Nanobody design against a Fis family transcriptional regulator

The target was a Fis family transcriptional regulator from Chloroflexineae, possibly a single domain of it.

Target sequence: MPVTLAEVQQLAEQLTPAEQAQLIAHLARRLAETTLIEFPPIPGYSTEDVRSLAREALAVKLYAQGSVSAGWAAQTLGISRRAFLDLLGAYRVPEFDDQIDVAAEARHE

Starting nanobody, numbered sequentially rather than by an antibody scheme: QVQLVESGGGLVQVGGSLRLSCVVSGSVHSMSLMGWYRQAPGKRREMVADILLGGNANYAGSVKGRFTISRDNAKKTSYLQMNNVKPEDTGVYYCRLLFGEIYWGQGTQVTVSS

A model of the two together, with the target as the first chain:
């Protein structure tokens, strides 16, 4: 199921030079649209765990500071809106009505 | 396909201790929130504890100071250490996992006897 780098390299060598240039440009554009973060290995966490933790924490942080909606955060994480609200509870972040009820601290969670 | 299997339930005397385990199996490559819920006869299922991937834990007020949740990500396992148990802790304990979707185990019975 996962594709290896060696397999991709072998297939790319079968392309014409023009096709190789197009592939390079495509990949460069995708990388320019992606934020990449490097971290050293963290004891007790796999690489995939670190990625998931970073994505969750960033989405929660951005929501908590009012920078994104709950819908955007959930979609970005690939989870349901209800699941994201569960994450907010676990991170101890109060829920907001999206952009309409900014003075709602007196209401329940 | 994701499956959650609870173990460690049973009979425990008031004031005693019991440790519940939940093992996650299947195609799970990254787990998020793991938790324990319980349901007493005639009552609604309630949250007992949950724990984030990073290790921060939350507890229901009724169990805080007595129960401890932990997780071992390498073993895909969460634990609920139940100390100083009370009759009110009797019920079916369910493991819960957030992994894209929300998954539940089938539950394990805990019975606190006097």
């Amino acid at each position: 199921m996962p594709v290896t780098l060696a397999e991709v390299q072998q297939l790319a060598e079968q392309l014409t030079p023009a096709e190789q240039a197009q592939l390079i440009a495509h990949l460069a554009r995708r990388l320019a649209e992606t934020t990449l973060i490097e971290f050293p290995p963290i004891p007790g966490y796999s690489t995939e765990d670190v990625r998931s933790l970073a994505r969750e924490a960033l989405a929660v942080k951005l929501y908590a500071q009012g920078s994104v909606s709950a819908g955007w955060a959930a979609q970005t994480l690939g989870i349901s809106r209800r699941a994201f609200l569960d994450l907010l509870g676990a991170y101890r972040v109060p829920e907001f009505d999206d952009q309409i009820d900014v003075a709602a601290e007196a209401r329940h969670e | 396909q994701v499956q959650l299997v609870e173990s460690g339930g049973g009979l425990v005397q008031v004031g005693g201790s019991l440790r519940l385990s939940c093992v996650v199996s299947g195609s799970v490559h990254s787990m998020s929130l793991m938790g324990w819920y319980r349901q007493a006869p005639g009552k609604r299922r309630e949250m007992v504890a949950d724990i984030l991937l990073g290790g921060n834990a939350n507890y229901a007020g009724s169990v805080k100071g007595r129960f401890t949740i932990s997780r071992d990500n390498a073993k895909k396992t969460s634990y609920l250490q139940m100390n100083n148990v009370k009759p009110e802790d009797t019920g079916v304990y369910y493991c819960r996992l957030l992994f894209g979707e929300i998954y539940w185990g089938q539950g394990t019975q805990v019975t606190v006897s006097s």

All structures and binding outcomes described here were computed by a prediction model, and none was measured.

1. The Leu53Ile+Gly54Lys+Gly100Pro variant was predicted to associate with the target less readily than the incumbent, here the starting nanobody. In the binder's CDR2, Leu53 had rested against target Asp49, Ser52 and Leu53, and the Gly54 backbone had hydrogen-bonded to target Tyr45. The variant could not be placed reliably, so the cause remained unknown, and the edits were dropped.

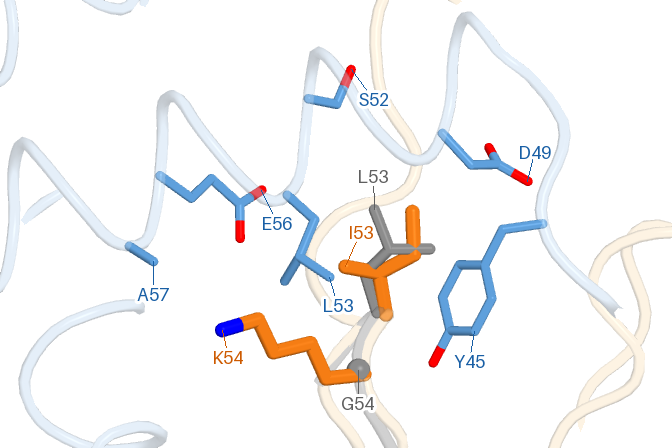
Leu53Ile+Gly54Lys laid onto the earlier pose near target Tyr45, Asp49 and Leu53, with old side chains gray, new ones orange and target residues blue. These views use one predicted model apiece and draw its polar contacts as dashes; some don't hold up in repeat predictions, and the text doesn't count them.

2. Ser32Lys+Ala57Glu+Gly100Arg came next. Predicted affinity rose far above the incumbent's, and all three edits were kept. In CDR1, Ser32 had only hydrogen-bonded to target Glu56. The longer, positive lysine made a salt bridge there, hydrogen-bonded to target Ser52 and lay against target Ile79 and Leu87. In CDR3, Arg100 paired backbone to backbone with target Ser80, which also gained a hydrogen bond from binder Glu101. Binder Glu57 only grazed the target, so the other two edits seemed likelier contributors.

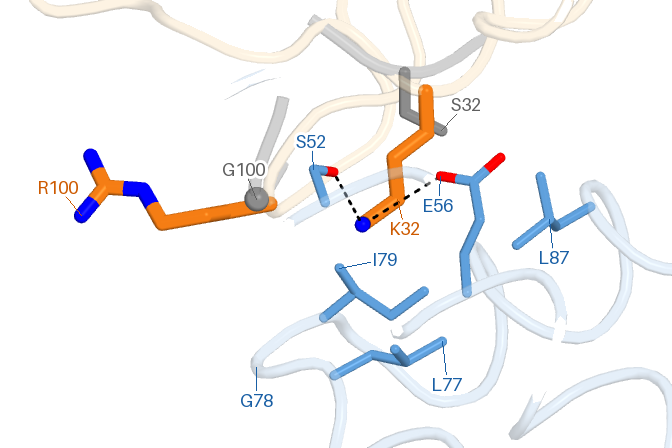
Ser32Lys+Gly100Arg with target Ser52, Glu56, Ile79 and Leu87.

3. Carrying Gly54Val+Asn56Leu+Arg96Pro, the binder was greatly impaired in predicted binding, and the incumbent stayed. No dependable complex emerged. Proline could not replace the salt bridge from Arg96 to target Asp86, and valine may have strained the CDR2 backbone beside target Tyr45.

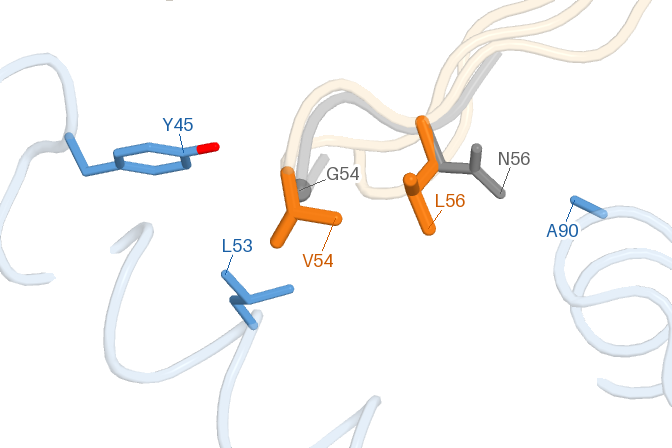
Gly54Val+Asn56Leu laid onto the earlier pose, with target Tyr45, Leu53 and Ala90.

4. Leu98Ile+Glu101Asp strengthened predicted binding and gave a new incumbent. Like the leucine, Ile98 sat against target Ala83, Asp86 and Leu87, while Asp101 kept the hydrogen bond to target Ser80. The unchanged contacts did not explain the gain, although a beta-branched side chain and a shorter acid may have steadied CDR3.

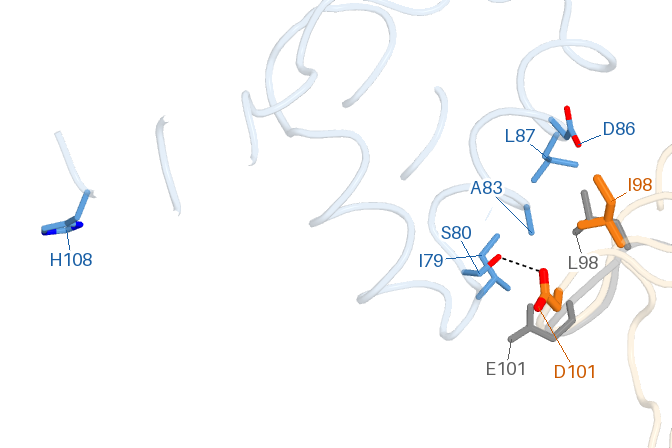
Leu98Ile+Glu101Asp with target Ser80, Ala83, Asp86 and Leu87.

5. Ser30Leu+Glu57Asp+Phe99Tyr, when placed in the incumbent, shifted predicted binding very unfavorably and was discarded. The variant's position on the target was uncertain. Binder Ser30 had hydrogen-bonded to target Asp49 and the target Glu48 backbone, whereas the other two residues had been peripheral, making the loss of the small hydroxyl side chain a plausible cause.

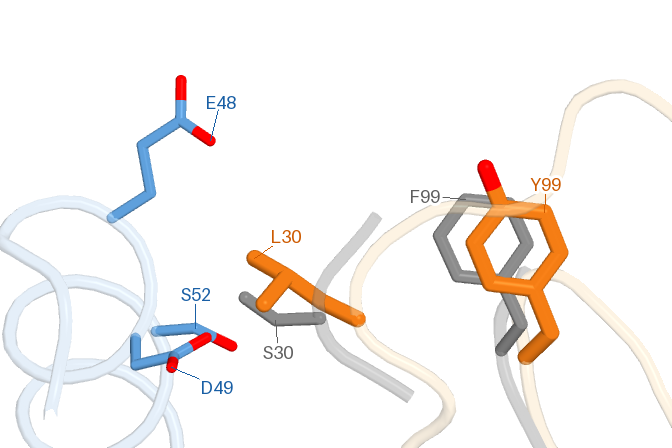
Ser30Leu+Phe99Tyr with target Glu48, Asp49 and Ser52.

6. The Lys32Ser+Ile102Thr variant was predicted to associate less readily than the incumbent and was set aside. Ser32 reduced the salt bridge with target Glu56 to a hydrogen bond and no longer leaned on target Ile79. Thr102 traded isoleucine's contact with target Arg82, Ala83 and Asp86 for a hydrogen bond to that aspartate. Both edits shed nonpolar contact, which small gains elsewhere in CDR1 apparently did not repay.

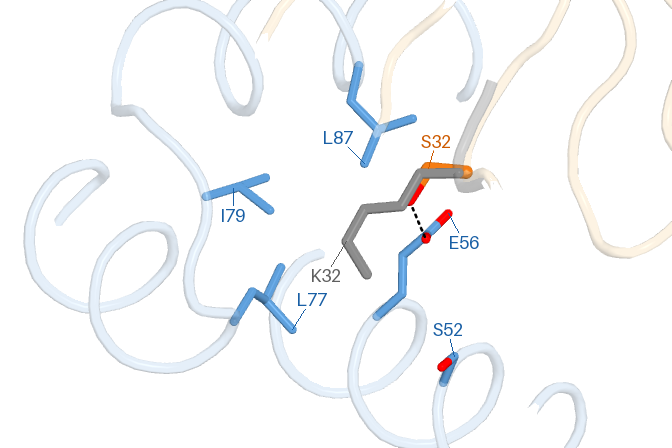
Lys32Ser with target Glu56, Ile79 and Leu87.

7. The next step was Lys32Arg+Leu52Phe+Gly55Ala. Modelled affinity was lowered, and the incumbent stood. Arg32 kept the salt bridge to target Glu56 and reached the target Leu77 backbone, while Phe52 covered target Ala90 and Tyr91 as leucine had. However, binder Ser30 lost its hydrogen bonds and binder Asn58 lost its bond to target Arg92, suggesting that the added bulk had displaced neighboring residues.

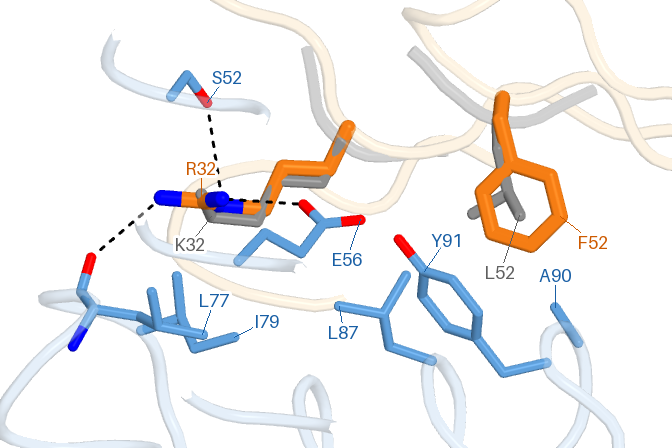
Lys32Arg+Leu52Phe with target Glu56, Leu77, Ala90 and Tyr91.

8. Carrying Asp50Arg+Asn56Ser+Phe99Asn, the binder was predicted to bind far worse than the incumbent and was rejected. The original residues had only brushed target Ala90 or Ile79, and the variant gave no trustworthy structure, so the contacts left the loss unexplained.

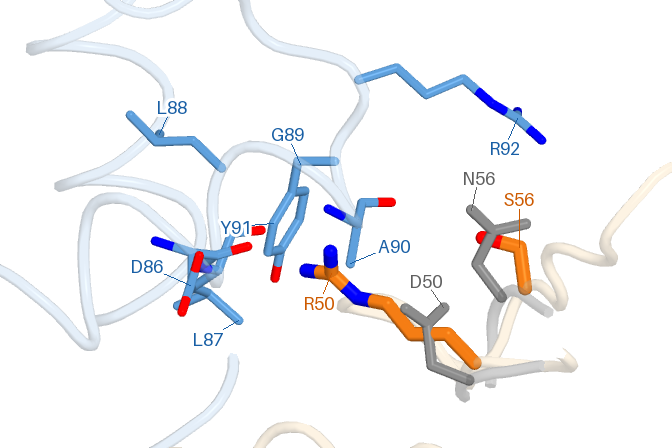
Asp50Arg+Asn56Ser laid onto the earlier pose, with target Asp86 through Arg92.

9. His29Thr+Asn56Asp+Arg96Lys strengthened computed binding and was carried forward. Lys96 preserved the salt bridge to target Asp86 without arginine's additional packing, Thr29 stayed at the rim near target Glu48 and Asp49, and binder Asp56 had no consistent partner. Elsewhere, the binder Leu53 backbone gained a hydrogen bond to target Tyr45, while binder Leu33 lost its packing against target Ala90. The benefit may have come from this small resettling.

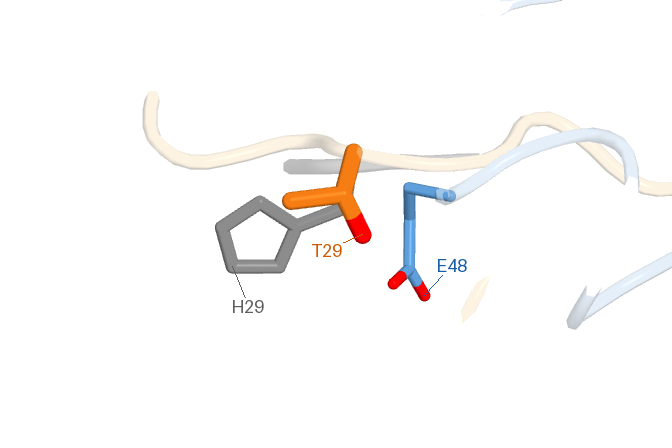
His29Thr with target Glu48.

10. Ser30Asn+Ile98Arg, introduced into the incumbent, shifted predicted binding sharply for the worse and was dropped. No reliable arrangement was found. Ile98 had nestled against target Asp86 and Leu87, where a long, charged arginine may have fitted poorly despite the nearby acid. The hydrogen bonds of binder Ser30 were also at stake.

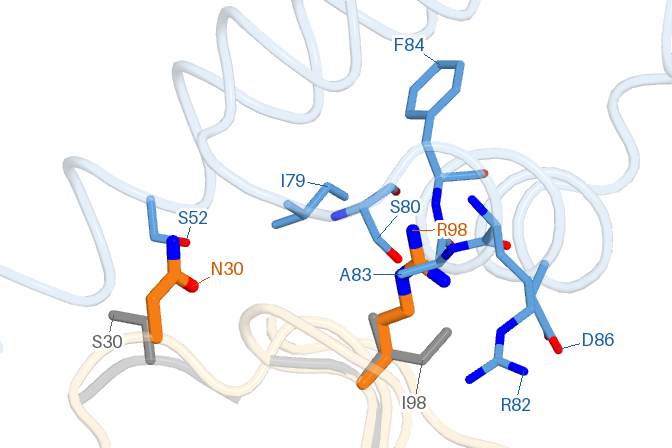
Ser30Asn+Ile98Arg laid onto the earlier pose, with target Ser52, Ile79, Ala83 and Asp86.

11. The Ser30Asn+Ile98Tyr variant was expected to associate far less readily than the incumbent and was not kept. It too lacked a well-defined complex. The ring may have been too large for the space beside target Leu87, but Ser30Asn, shared with the previous step, could have accounted for both losses.

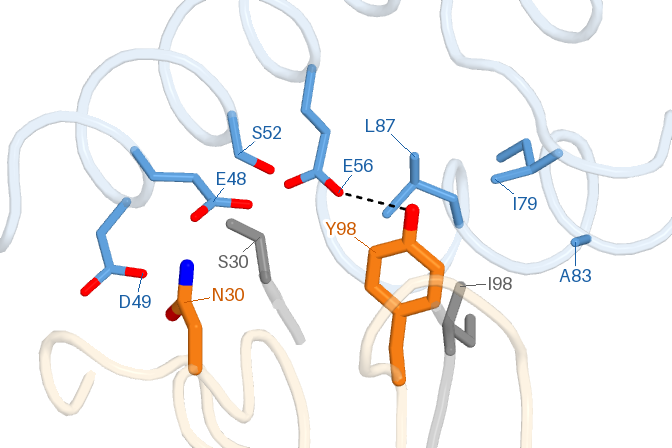
Ser30Asn+Ile98Tyr with target Glu48, Asp49, Ala83 and Leu87.

12. Asn58Glu+Phe99Ala+Arg100Val followed. Predicted affinity fell far below that of the incumbent, which remained. Glu58 lost asparagine's hydrogen bonds to target Arg92 and the target Ala90 backbone, perhaps because a carboxylate cannot donate to a backbone carbonyl, and no salt bridge replaced them. Val100 kept the backbone pairing with target Ser80 and Ala99 stayed peripheral, but binder Ser30 lost its bond to target Asp49.

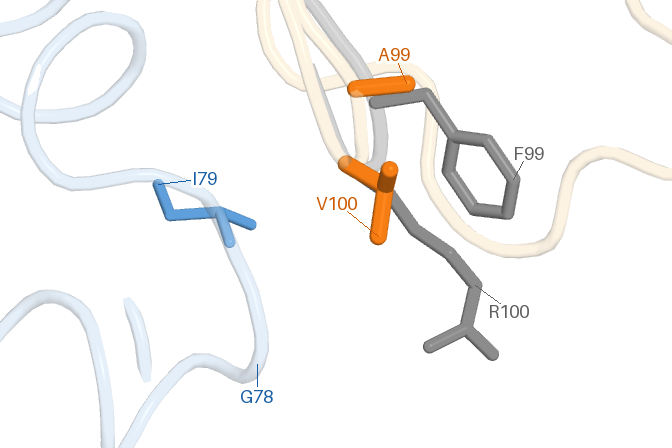
Phe99Ala+Arg100Val with target Gly78 and Ile79.

13. With Thr29Asp+Ser30Thr+Leu52Glu, the binder was severely impaired in modelled binding, and the incumbent was retained. Its placement was unresolved, but two mismatches were plausible: Glu52 put a charge where leucine had covered target Ala90 and Tyr91, and Asp29 brought an acid toward target Glu48 and Asp49.

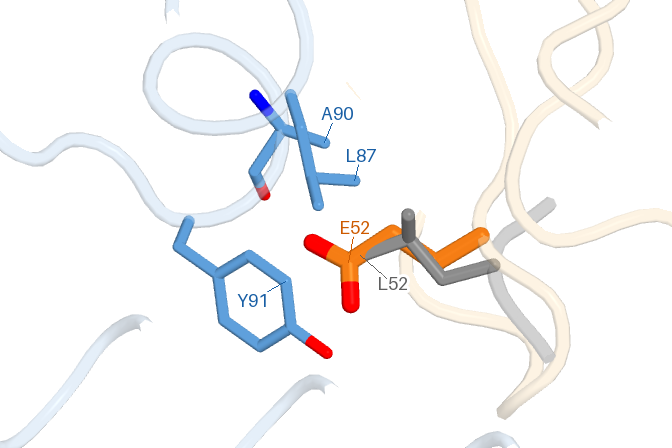
Leu52Glu with target Leu87, Ala90 and Tyr91.

14. Ser30Asp+Leu52Met+Phe99Leu greatly weakened predicted binding and was discarded. Met52 and Leu99 had the same partners as their predecessors. Asp30, however, gave up serine's bonds to target Glu48 and Asp49, bonded to target Ser52 and approached the like charge of target Glu56. Binder Lys32 lost its own bond to that serine. Repulsion and competition around binder Asp30 seemed the likeliest explanation.

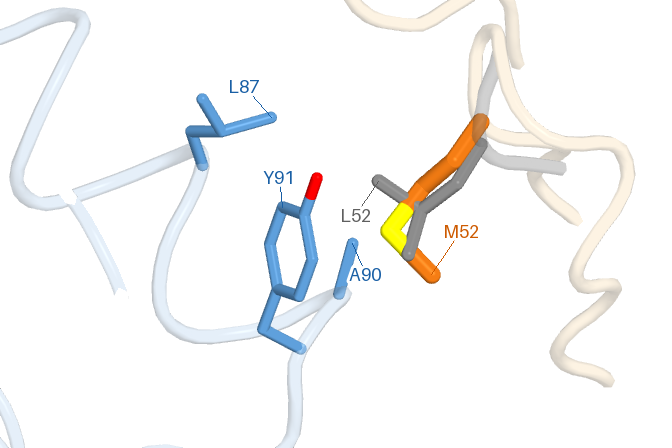
Leu52Met with target Leu87, Ala90 and Tyr91.

15. Arg100Asn+Asp101Gly, when placed in the incumbent, shifted computed binding unfavorably and was not adopted. Asn100 maintained the backbone pairing with target Ser80, but Gly101 lost aspartate's hydrogen bond to that residue. The missing bond, possibly with a looser CDR3, may have caused the decline.

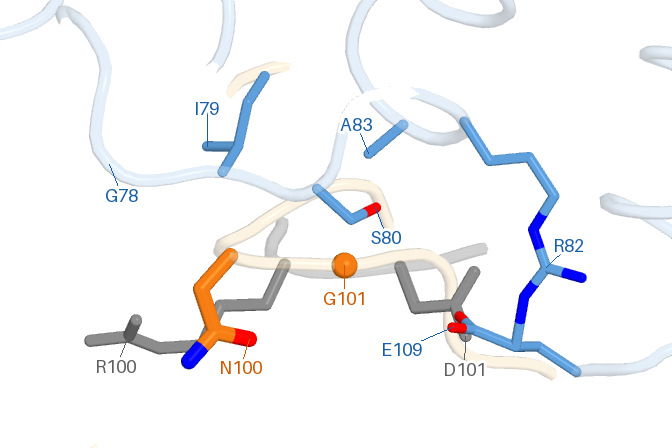
Arg100Asn+Asp101Gly with target Gly78, Ile79, Ser80 and Ala83.

16. The Thr29Tyr+Ser30Gly variant was predicted to associate about as readily as the incumbent, which kept its place. Gly30 hydrogen-bonded to target Asp49 through its backbone, and Tyr29 lay against target Glu48, perhaps offsetting serine's lost bond there. With this neighbor at least, the serine hydroxyl appeared dispensable.

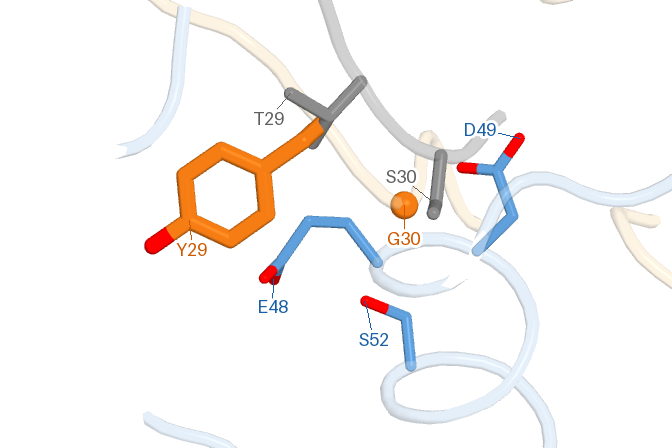
Thr29Tyr+Ser30Gly with target Glu48, Asp49 and Ser52.

17. Next came Ser30Leu+Asp50Leu+Gly54Tyr. Relative to the incumbent, predicted affinity was much lowered, and the edits were dropped. Leu50 gained packing against target Ala90, and Tyr54 engaged target Leu53. In exchange, CDR2 lost its backbone bonds to target Tyr45, Leu30 made none of serine's hydrogen bonds, and binder Lys32 lost its bond to target Ser52. The new packing apparently could not replace this polar network.

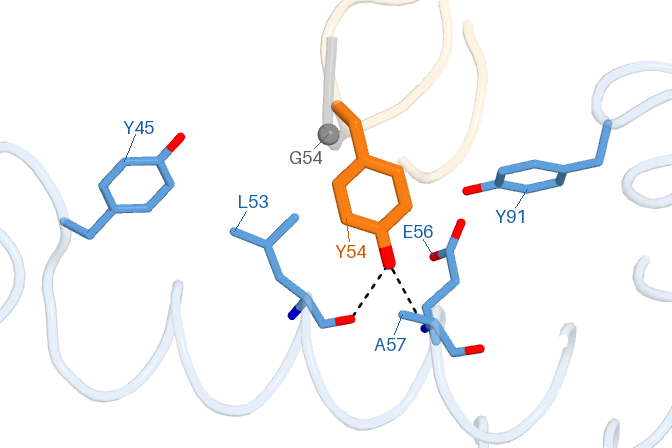
Gly54Tyr with target Tyr45, Leu53 and Tyr91.

18. Carrying Lys32Met+Phe99Trp, the binder was essentially unchanged in predicted binding, so the incumbent stayed. Met32 still lay against target Glu56, Ile79 and Leu87, without lysine's salt bridge or hydrogen bond, and Trp99, like phenylalanine, only skimmed target Ile79. Packing may therefore have mattered more than charge at binder position 32, unless the tryptophan compensated.

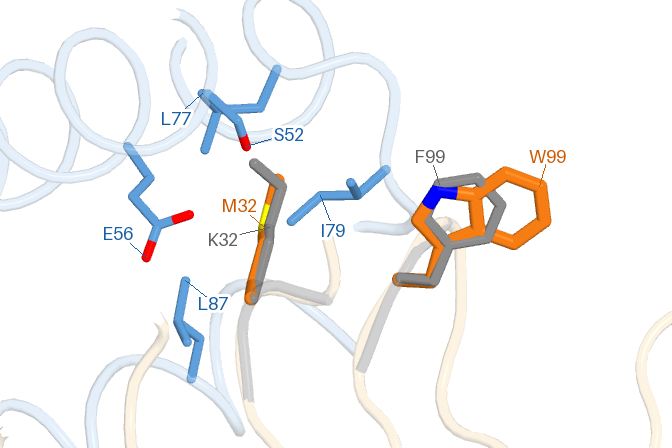
Lys32Met+Phe99Trp with target Ser52, Glu56, Ile79 and Leu87.

The best design was the incumbent from step 9, which carried His29Thr+Ser32Lys+Asn56Asp+Ala57Glu+Arg96Lys+Leu98Ile+Gly100Arg+Glu101Asp. It had a confidently modelled interface and was predicted to bind far better than the starting nanobody.

Final sequence: QVQLVESGGGLVQVGGSLRLSCVVSGSVTSMKLMGWYRQAPGKRREMVADILLGGDENYAGSVKGRFTISRDNAKKTSYLQMNNVKPEDTGVYYCKLIFRDIYWGQGTQVTVSS

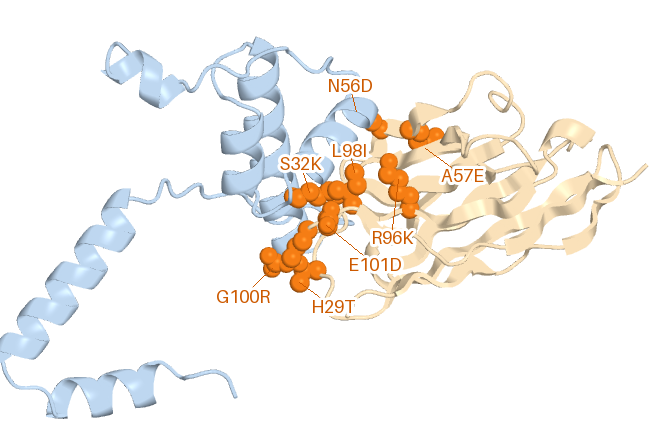
The whole final complex, with the target pale blue, the binder pale orange and side chains that differ from the start as orange spheres.

Because every step combined edits, the preferences of single positions remained inferences. In the binder's CDR1, the predictions favored a long, unbranched lysine or methionine at 32, spanning target Glu56, Ile79 and Leu87, and a small serine or glycine at 30, beside target Glu48 and Asp49. In CDR2 they favored leucine at 52 against target Ala90 and Tyr91, Leu53 and Gly54 with their backbones bonded to target Tyr45, and the Asn58 amide linking target Ala90 and Arg92.

In CDR3 they favored a positive residue at 96 for target Asp86, a compact aliphatic one at 98 against target Asp86 and Leu87, and isoleucine at 102 over target Arg82, Ala83 and Asp86. Target Ser80 was held by an acid at binder position 101 and by the backbone of 100, a bond that survived with arginine, valine or asparagine.

The predictions disfavored variants with anything larger than serine at binder position 30, a bulky side chain at 54, glutamate at 52 or 58, arginine or tyrosine at 98, or proline at 96 or 100.